The target is aminoglycoside 6-adenylyltransferase from Methylomusa anaerophila.

Target sequence: MFCLIKTTAAGFCRPCLPPAISTGISSRPRHSFFYSCCNNFWWCLNNVAKGIARDELPYVMHMLNEVVRAELHYMIEWYIGIQHGFNLSTGKNGKYFKQYLPPELYAQYAATYSGSNYTDIGTAVDVMCDLFHTIALAVAAHFDFIYRQEEEDGMREYLRMVKE

Starting minibinder: MTLKEILEKAGVEVDDEFFVDISPMQVLAKKDKDGNPKGVALARVVSADGSNAKILMFSPEQSKRLFDIVKENGLSDDDDNLDIDIDFF

Predicted structure:
């Protein structure tokens, strides 16, 4: 019975995440913010994959480019903070990412965008996963956070399974 | 049936810090055209204070047991239930 009762534990999803998009200012991450960001990024990819399988394009694009991308942006902002100092403006909605990211990472970031073709969306998701992995490891290494690789591995296996 | 009991019957161990009687758990499982579970399943469980979450991956055998338990106990996802939401495609 109570497993059917929807209670939003709104605090567990993003209780401690800073409103980085609204401020455009890179802040030092807390340990719990890093874990929540990683957890939300990997988990919410399930909605993208299922939306593709169900041919629900508007839902897919929303989940990918609004929900999942927000977590990618938080991680990028932390990465920029490590490289250039915290309390730095990364610009509203990533406006200054090109200015602060190394050219190869910015090229990778740009490749996370696609049109509406599901094959191209799938390729963009793969790029986004690789980028997130790379920068999340760098952030974790800098702050001595543990990156939970098994969560990534589980979700990547699930995504592969959904394509088949 | 509590979340802990469901996971134990499916053969899944989760650290005590991630179990409470009331916890938002979402379960993802692929299902073939005949309605049988196929491949792995994932679950997201949350600590009691909401400060942490964990993604669990179930073996195909555990996924089958989990599916059977949820179905037998009327816990299957109908629409927007997020506490124990088994989502198939």
């Amino acid at each position: 019975m109570f497993c059917l009762i929807k209670t939003t534990a709104a605090g567990f999803c993003r209780p401690c995440l800073p409103p980085a998009i609204s401020t455009g200012i890179s802040s030092r991450p807390r340990h719990s913010f890093f874990y929540s960001c990683c957890n939300n990024f990997w988990w919410c990819l399930n909605n993208v994959a299922k939306g593709i399988a169900r041919d629900e394009l508007p839902y897919v694009m929303h989940m990918l480019n609004e929900v999942v991308r927000a977590e990618l942006h938080y991680m990028i902002e932390w990465y920029i903070g490590i490289q250039h100092g915290f309390n730095l403006s990364t610009g509203k909605n990533g406006k200054y990412f090109k200015q602060y990211l190394p050219p190869e990472l910015y090229a990778q970031y740009a490749a996370t965008y696609s049109g509406s073709n599901y094959t191209d969306i799938g390729t963009a998701v793969d790029v986004m996963c690789d980028l997130f992995h790379t920068i999340a490891l760098a952030v974790a290494a800098h702050f001595d956070f543990i990156y939970r690789q098994e969560e990534e591995d589980g979700m990547r296996e699930y995504l592969r399974m959904v394509k088949e | 049936m509590t979340l802990k009991e469901i996971l134990e019957k499916a053969g899944v161990e989760v650290d005590d810090e991630f179990f409470v009687d009331i916890s938002p758990m979402q379960v993802l499982a692929k299902k073939d055209k005949d309605g049988n579970p196929k491949g792995v399943a994932l679950a997201r469980v949350v600590s009691a204070d909401g400060s942490n979450a964990k993604i669990l991956m179930f073996s195909p055998e555990q996924s089958k047991r989990l599916f059977d338990i949820v179905k037998e106990n009327g816990l299957s996802d109908d629409d927007d239930n997020l506490d124990i939401d088994i989502d198939f495609f």

All structures and binding outcomes here are computed predictions, not measurements.

## Trial 1

What does R44F, in the binder's second strand, do to the starting design?

Result: It is predicted to bind worse and is dropped. R44 hydrogen-bonds to target N39 and N40 and lies against W43, whereas the variant cannot be placed reliably. Phenylalanine cannot make those hydrogen bonds, which may explain the loss.

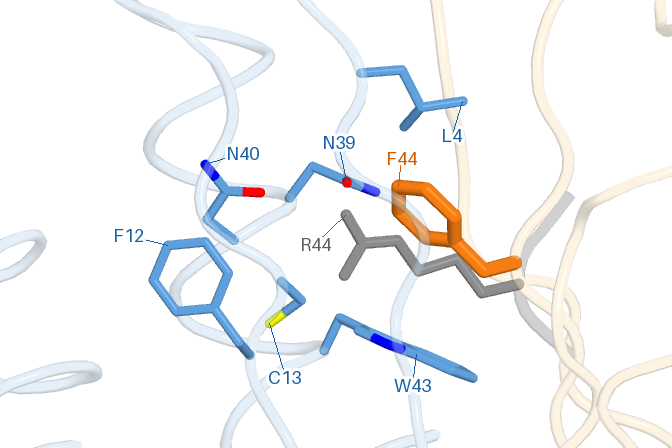
R44F near target N39, N40 and W43, with the old side chain gray, the new one orange and target residues blue. These views use one predicted model apiece and draw its polar contacts as dashes; the text goes by what most predictions agree on, which may be fewer bonds.

## Trial 2

How does the starting design respond to F18L in a loop and Q26F, K54R and D83Y in strands?

Result: The combination is favored by the calculation and becomes the best design so far. F26 gives up glutamine's hydrogen bond to target W43 but still rests against it, and Y83 gains contact with target F12. Binder R54 lies along target R148, despite their like charges, where lysine only grazed N39 and E151. Position 18 stays out of contact. The binder moves, losing hydrogen bonds to target R148 and E164. This trial alone cannot credit any one replacement.

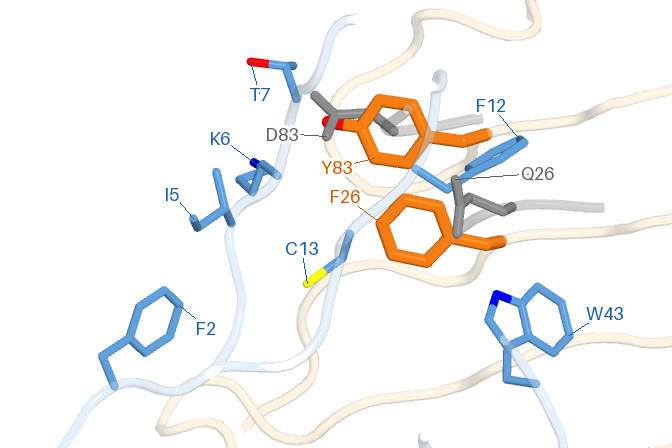
Q26F and D83Y with target F12 and W43.

## Trial 3

What happens with the loop replacements A29L and A48W?

Result: The pair is predicted to be very damaging and is discarded. A29 only brushes target Y158, A48 has no lasting contact, and the variant has no dependable placement. The added bulk may disturb the binder's loops, but the contacts do not settle this.

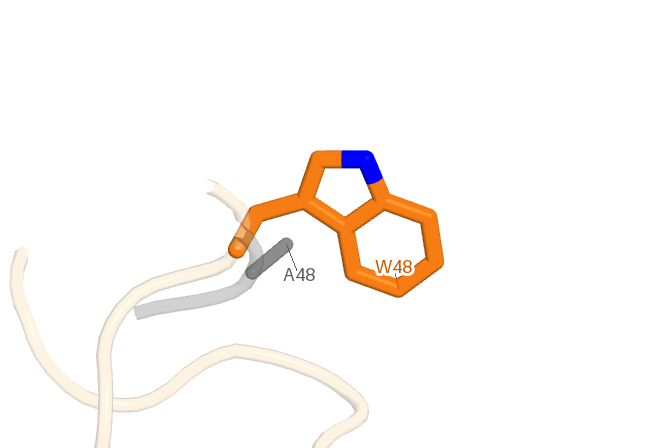
A48W, with no target residue close enough to draw.

## Trial 4

What follows from R44Q together with Y83D, in the second and fourth strands?

Result: The variant underperforms badly in silico and is dropped. Q44 keeps the hydrogen bond to target N39 and the contact with W43, but loses the bond to N40. D83 loses target F12, and binder D87 loses its salt bridge to K50. Glutamine may be too short to serve both asparagines, though the replacements' effects cannot be separated.

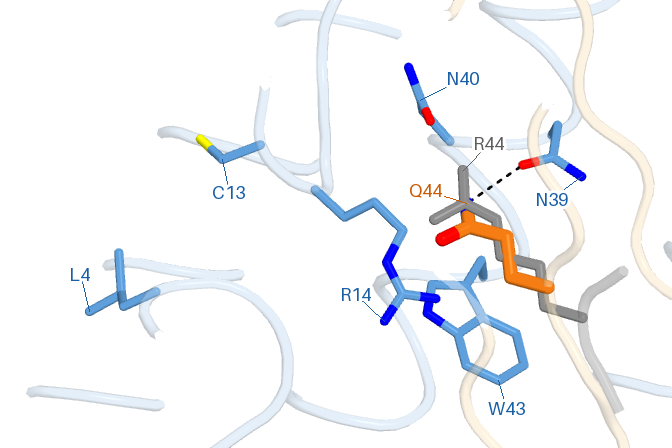
R44Q beside target N39, N40 and W43.

## Trial 5

How does the loop replacement I86Q fare?

Result: The calculation disfavors it, so I86 stays. Neither side chain makes a lasting contact with the target. The binder moves and its D87 loses the salt bridge to target K50, so any effect appears indirect.

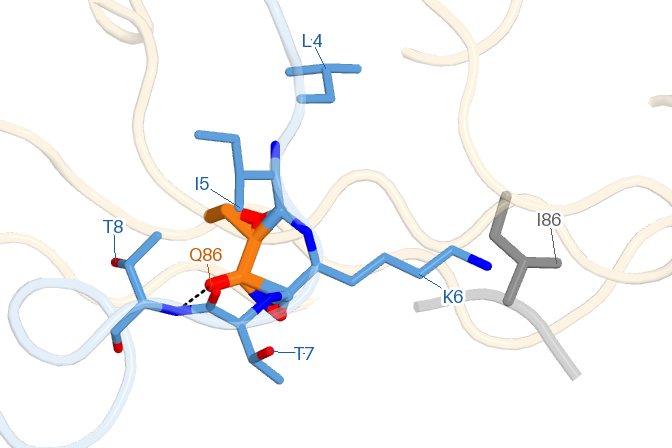
I86Q with target residues L4 to T8, the old binder laid onto the new pose.

## Trial 6

What does L42F do in the second strand?

Result: This design is predicted to bind more weakly, and L42 is retained. Leucine touches target W43, G154, M155 and Y158, bridging two helices. Phenylalanine keeps only Y158, and binder V40 loses target M161. The rigid ring probably fits this space less well than a branched aliphatic chain.

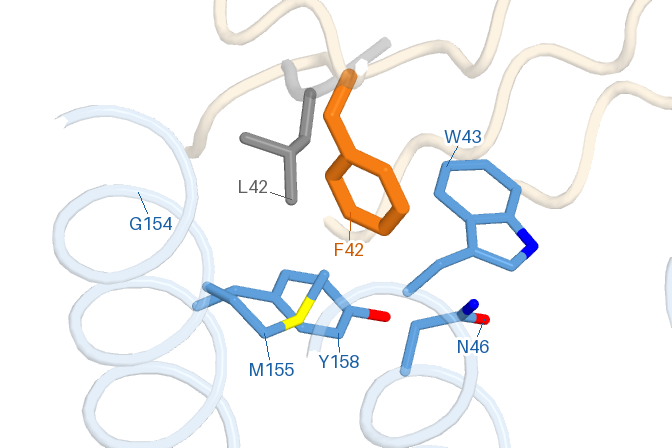
L42F among target W43, G154, M155 and Y158.

## Trial 7

What comes of combining the strand replacements R44N, R54Q and I55E with F89Q at the binder's C-terminus?

Result: Predicted binding is far worse, and none is kept. The variant has no reliable bound arrangement. Previously, R44 bonded to target N39 and N40, binder R54 met R148, F89 touched V162, and I55 nestled against N39, W42, W43 and E151. Placing a glutamate beside tryptophans and another acid is plausibly costly, but all four changes could contribute.

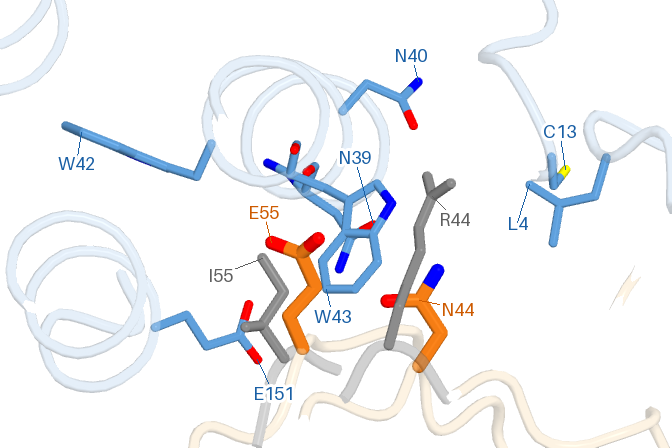
I55E and R44N near target N39, N40, W42, W43 and E151, the variant laid onto the earlier design's pose.

## Trial 8

What is the effect of D87W, in the binder's last loop?

Result: It underperforms in silico and is set aside. D87 forms salt bridges with target K50 and R54. Tryptophan instead leans on K50, A53 and R54 and hydrogen-bonds to Y158, while binder D85 takes over the bridge to target R54. However, binder L28 loses W43 and N46 as the chain resettles. The new contacts seem not to repay that loss.

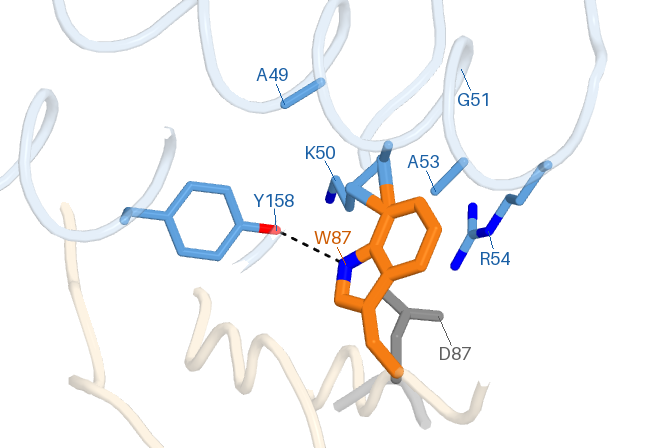
D87W with target K50, A53, R54 and Y158.

## Trial 9

What if R54K alone restores the original residue in the binder's third strand?

Result: Weaker binding is predicted, so arginine stays. Lysine only grazes target N39, R148 and E151. Binder I55 also loses N39, and D87 loses both salt bridges. Arginine's flat guanidinium group can stack with another arginine despite the charge, which may explain its advantage beside R148.

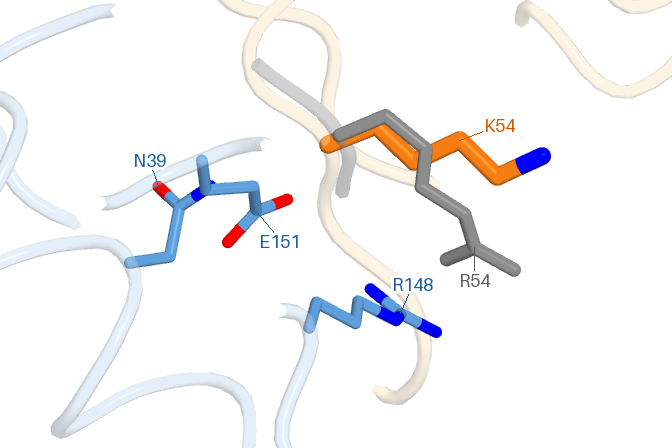
Binder R54K near target N39, R148 and E151.

## Trial 10

How does F26N, in the first strand, compare with the best design so far?

Result: It is predicted to be tolerated, with about the same outcome, and F26 stays. Phenylalanine rests against target W43, while asparagine makes only glancing contact with T7 and W43. The aromatic contact therefore appears dispensable.

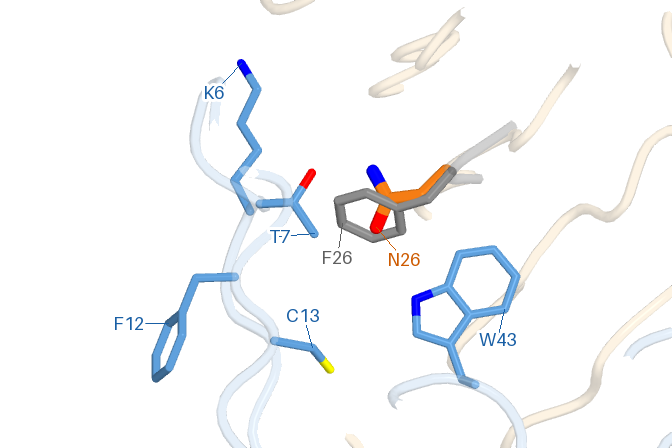
F26N near target T7 and W43.

## Trial 11

What happens when L28S, in the first strand, accompanies R54K?

Result: The pair is strongly disfavored by the calculation and is dropped. L28 touches target W43, N46 and Y158, and serine holds none of them. K54 trades R148 for faint contact with E150 and E151, and binder I55 loses its backbone hydrogen bond to E151. The setback exceeds that of R54K alone, suggesting that leucine's hydrophobic bulk matters.

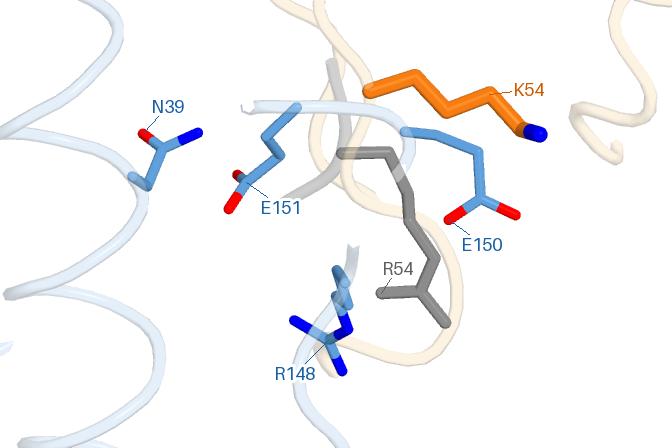
Binder R54K with target R148, E150 and E151.

## Trial 12

How do the strand replacements L28F, L42S, R54K and M57V fare together?

Result: They are predicted to be highly damaging, and all are discarded. No trustworthy complex emerges. Both leucines previously lay against target W43 and Y158, M57 against G154 and E157, and binder R54 against R148. Reshaping so much of the hydrophobic face probably spoils the fit, though no single culprit can be named.

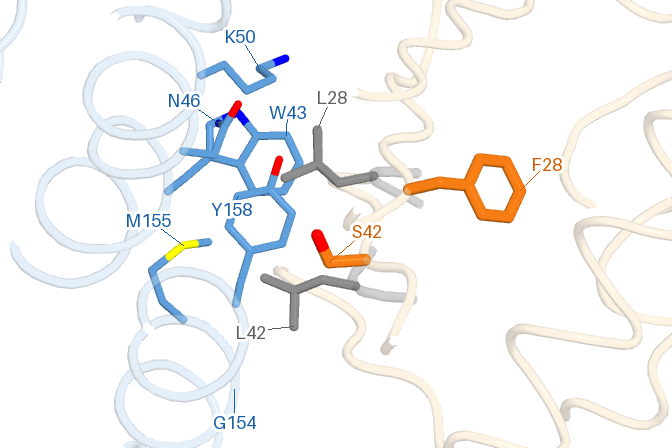
L28F and L42S near target W43, N46, G154, M155 and Y158.

## Trial 13

What does P24N do in the first strand?

Result: It is predicted to be advantageous, giving a new best design so far. Neither residue holds a contact with the target, and binder D87 loses its bridge to target K50, so the contacts do not explain the gain. Replacing proline restores a backbone NH, which might suit the strand.

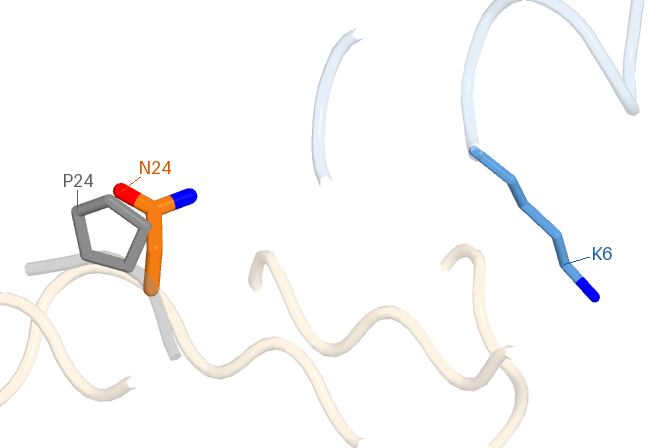
P24N near target K6.

## Trial 14

What does the loop replacement I86Q do now that N24 is present?

Result: The variant is predicted to bind far more weakly and is dropped. Position 86 again has no lasting target contact, but binder L28 loses W43 and N46, and V40 loses M161. Isoleucine may help hold the binder's own structure in position.

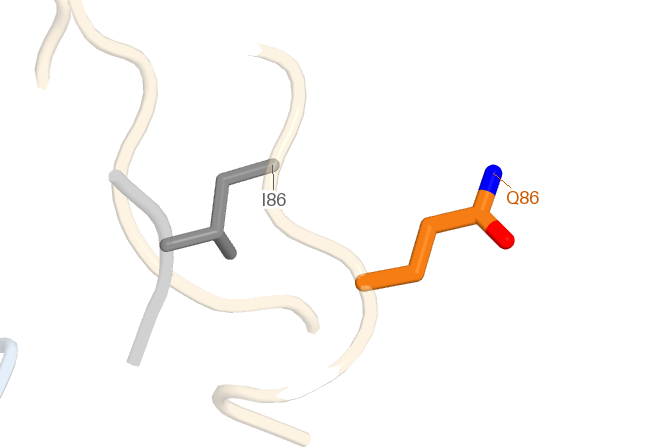
I86Q, the old binder laid onto the new pose, with no target residue close enough to draw.

## Trial 15

What is the outcome of N52S, in the third strand?

Result: The calculation disfavors it, and N52 remains. The binder sits differently, but neither side chain engages the target consistently, so the contacts leave the loss unexplained.

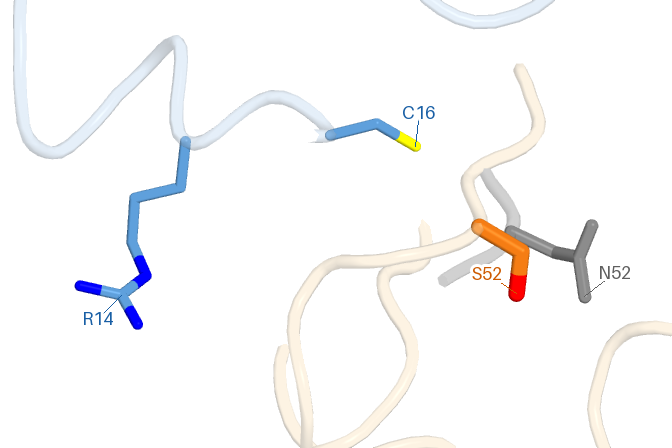
N52S near target R14 and C16.

## Trial 16

How do the loop replacements E13D and A29G perform?

Result: Together they outperform the best design so far in silico and are carried forward. Position 13 stays out of contact. G29 lightly touches target Y158 and M161, where alanine brushed only Y158. Glycine may let the loop settle more comfortably, but the contact change is small and neither replacement is tested alone.

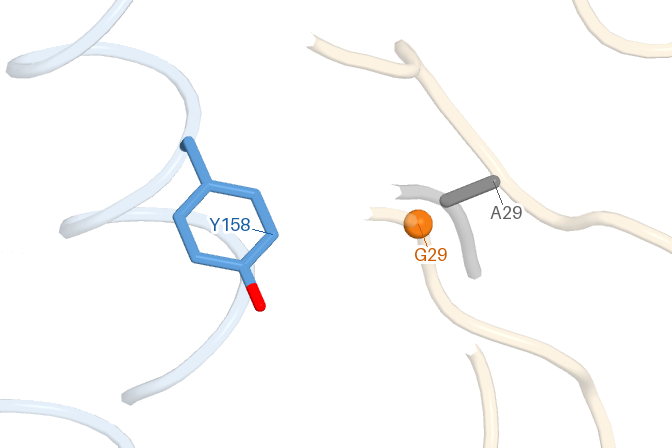
A29G beside target Y158.

## Trial 17

What follows from L42V, N52S, R54K and Y83D, all in strands?

Result: The set is predicted to bind much worse and is not kept. Its position on the target is uncertain. Shorter valine may fail to span target W43, G154, M155 and Y158 as L42 does, and lysine replaces the arginine lying against R148. N52 and, by now, Y83 have no stable target contact. N52S and R54K were each disfavored alone, so valine cannot take all the blame.

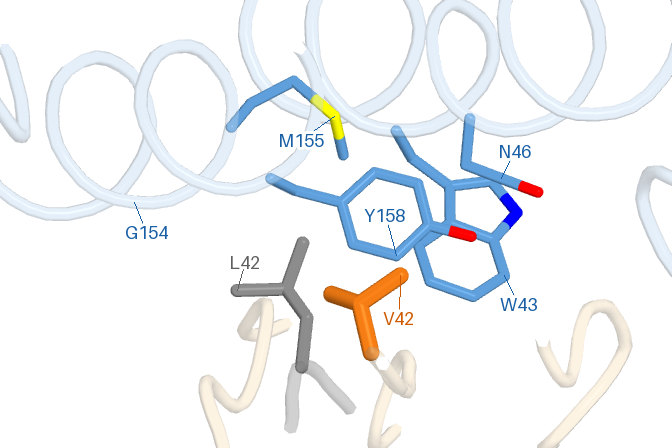
L42V among target W43, G154, M155 and Y158.

## Trial 18

What happens with V40Y in a loop and I55N in the third strand?

Result: This pair underperforms by a wide margin in silico and is dropped. Y40 adds target Y158 to valine's contacts with E157 and M161, and binder K38 gains a salt bridge to E164. N55 hydrogen-bonds to target N39 and keeps W43 and E151, but loses W42. The new polar bonds may not compensate for lost hydrophobic contact, although tyrosine's bulk could also be responsible.

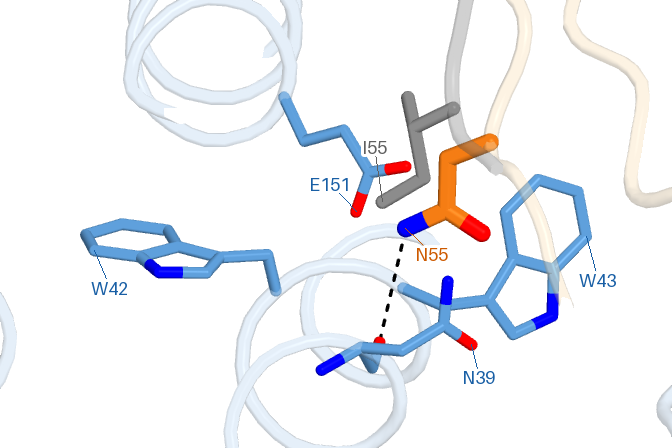
I55N with target N39, W42, W43 and E151.

## What this target wants

The best design overall comes from trial 16 and carries E13D, F18L, P24N, Q26F, A29G, K54R and D83Y. It is predicted to bind far better than the starting design, with a confidently modelled interface.

Final sequence: MTLKEILEKAGVDVDDELFVDISNMFVLGKKDKDGNPKGVALARVVSADGSNARILMFSPEQSKRLFDIVKENGLSDDDDNLYIDIDFF

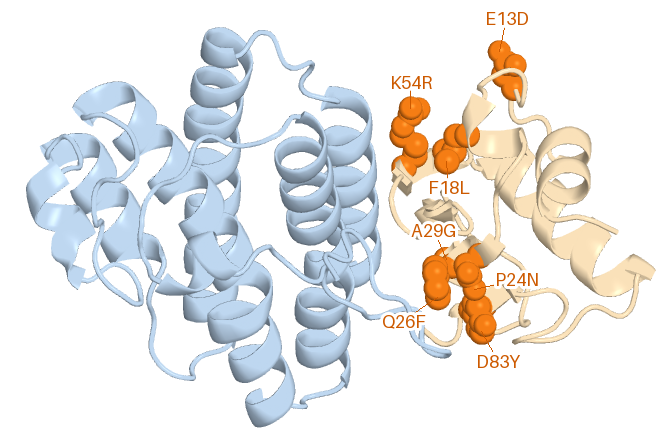
The final complex, with the target pale blue, the binder pale orange and side chains that differ from the start as orange spheres.

The predictions favor branched aliphatic side chains at the center of the interface. Binder L28 and L42 meet target W43 and Y158, while I55 meets W42 and W43 and bonds through its backbone to E151. Around them, the calculation prefers arginine at binder position 44, bonding to target N39 and N40, and at binder position 54, against R148.

At the edges of the final model, binder K30 and V40 meet target M161, and M57 meets G154 and E157. Binder D85 forms salt bridges with target K50 and R54, and F88 lies against both, though neither binder position was varied. Position 26 accepts phenylalanine or asparagine. Binder N24, N52 and I86 are favored over the alternatives tried, despite lacking stable target contacts.

The predictions argue against an aromatic ring at binder positions 42, 44 or 87 and against lysine at 54. Polar residues at 28 or 55 and added bulk at 29 or 48 also look unfavorable, though these were tried only in combinations. New contacts are not favored when they come at the expense of the fit around target W42, W43 and Y158.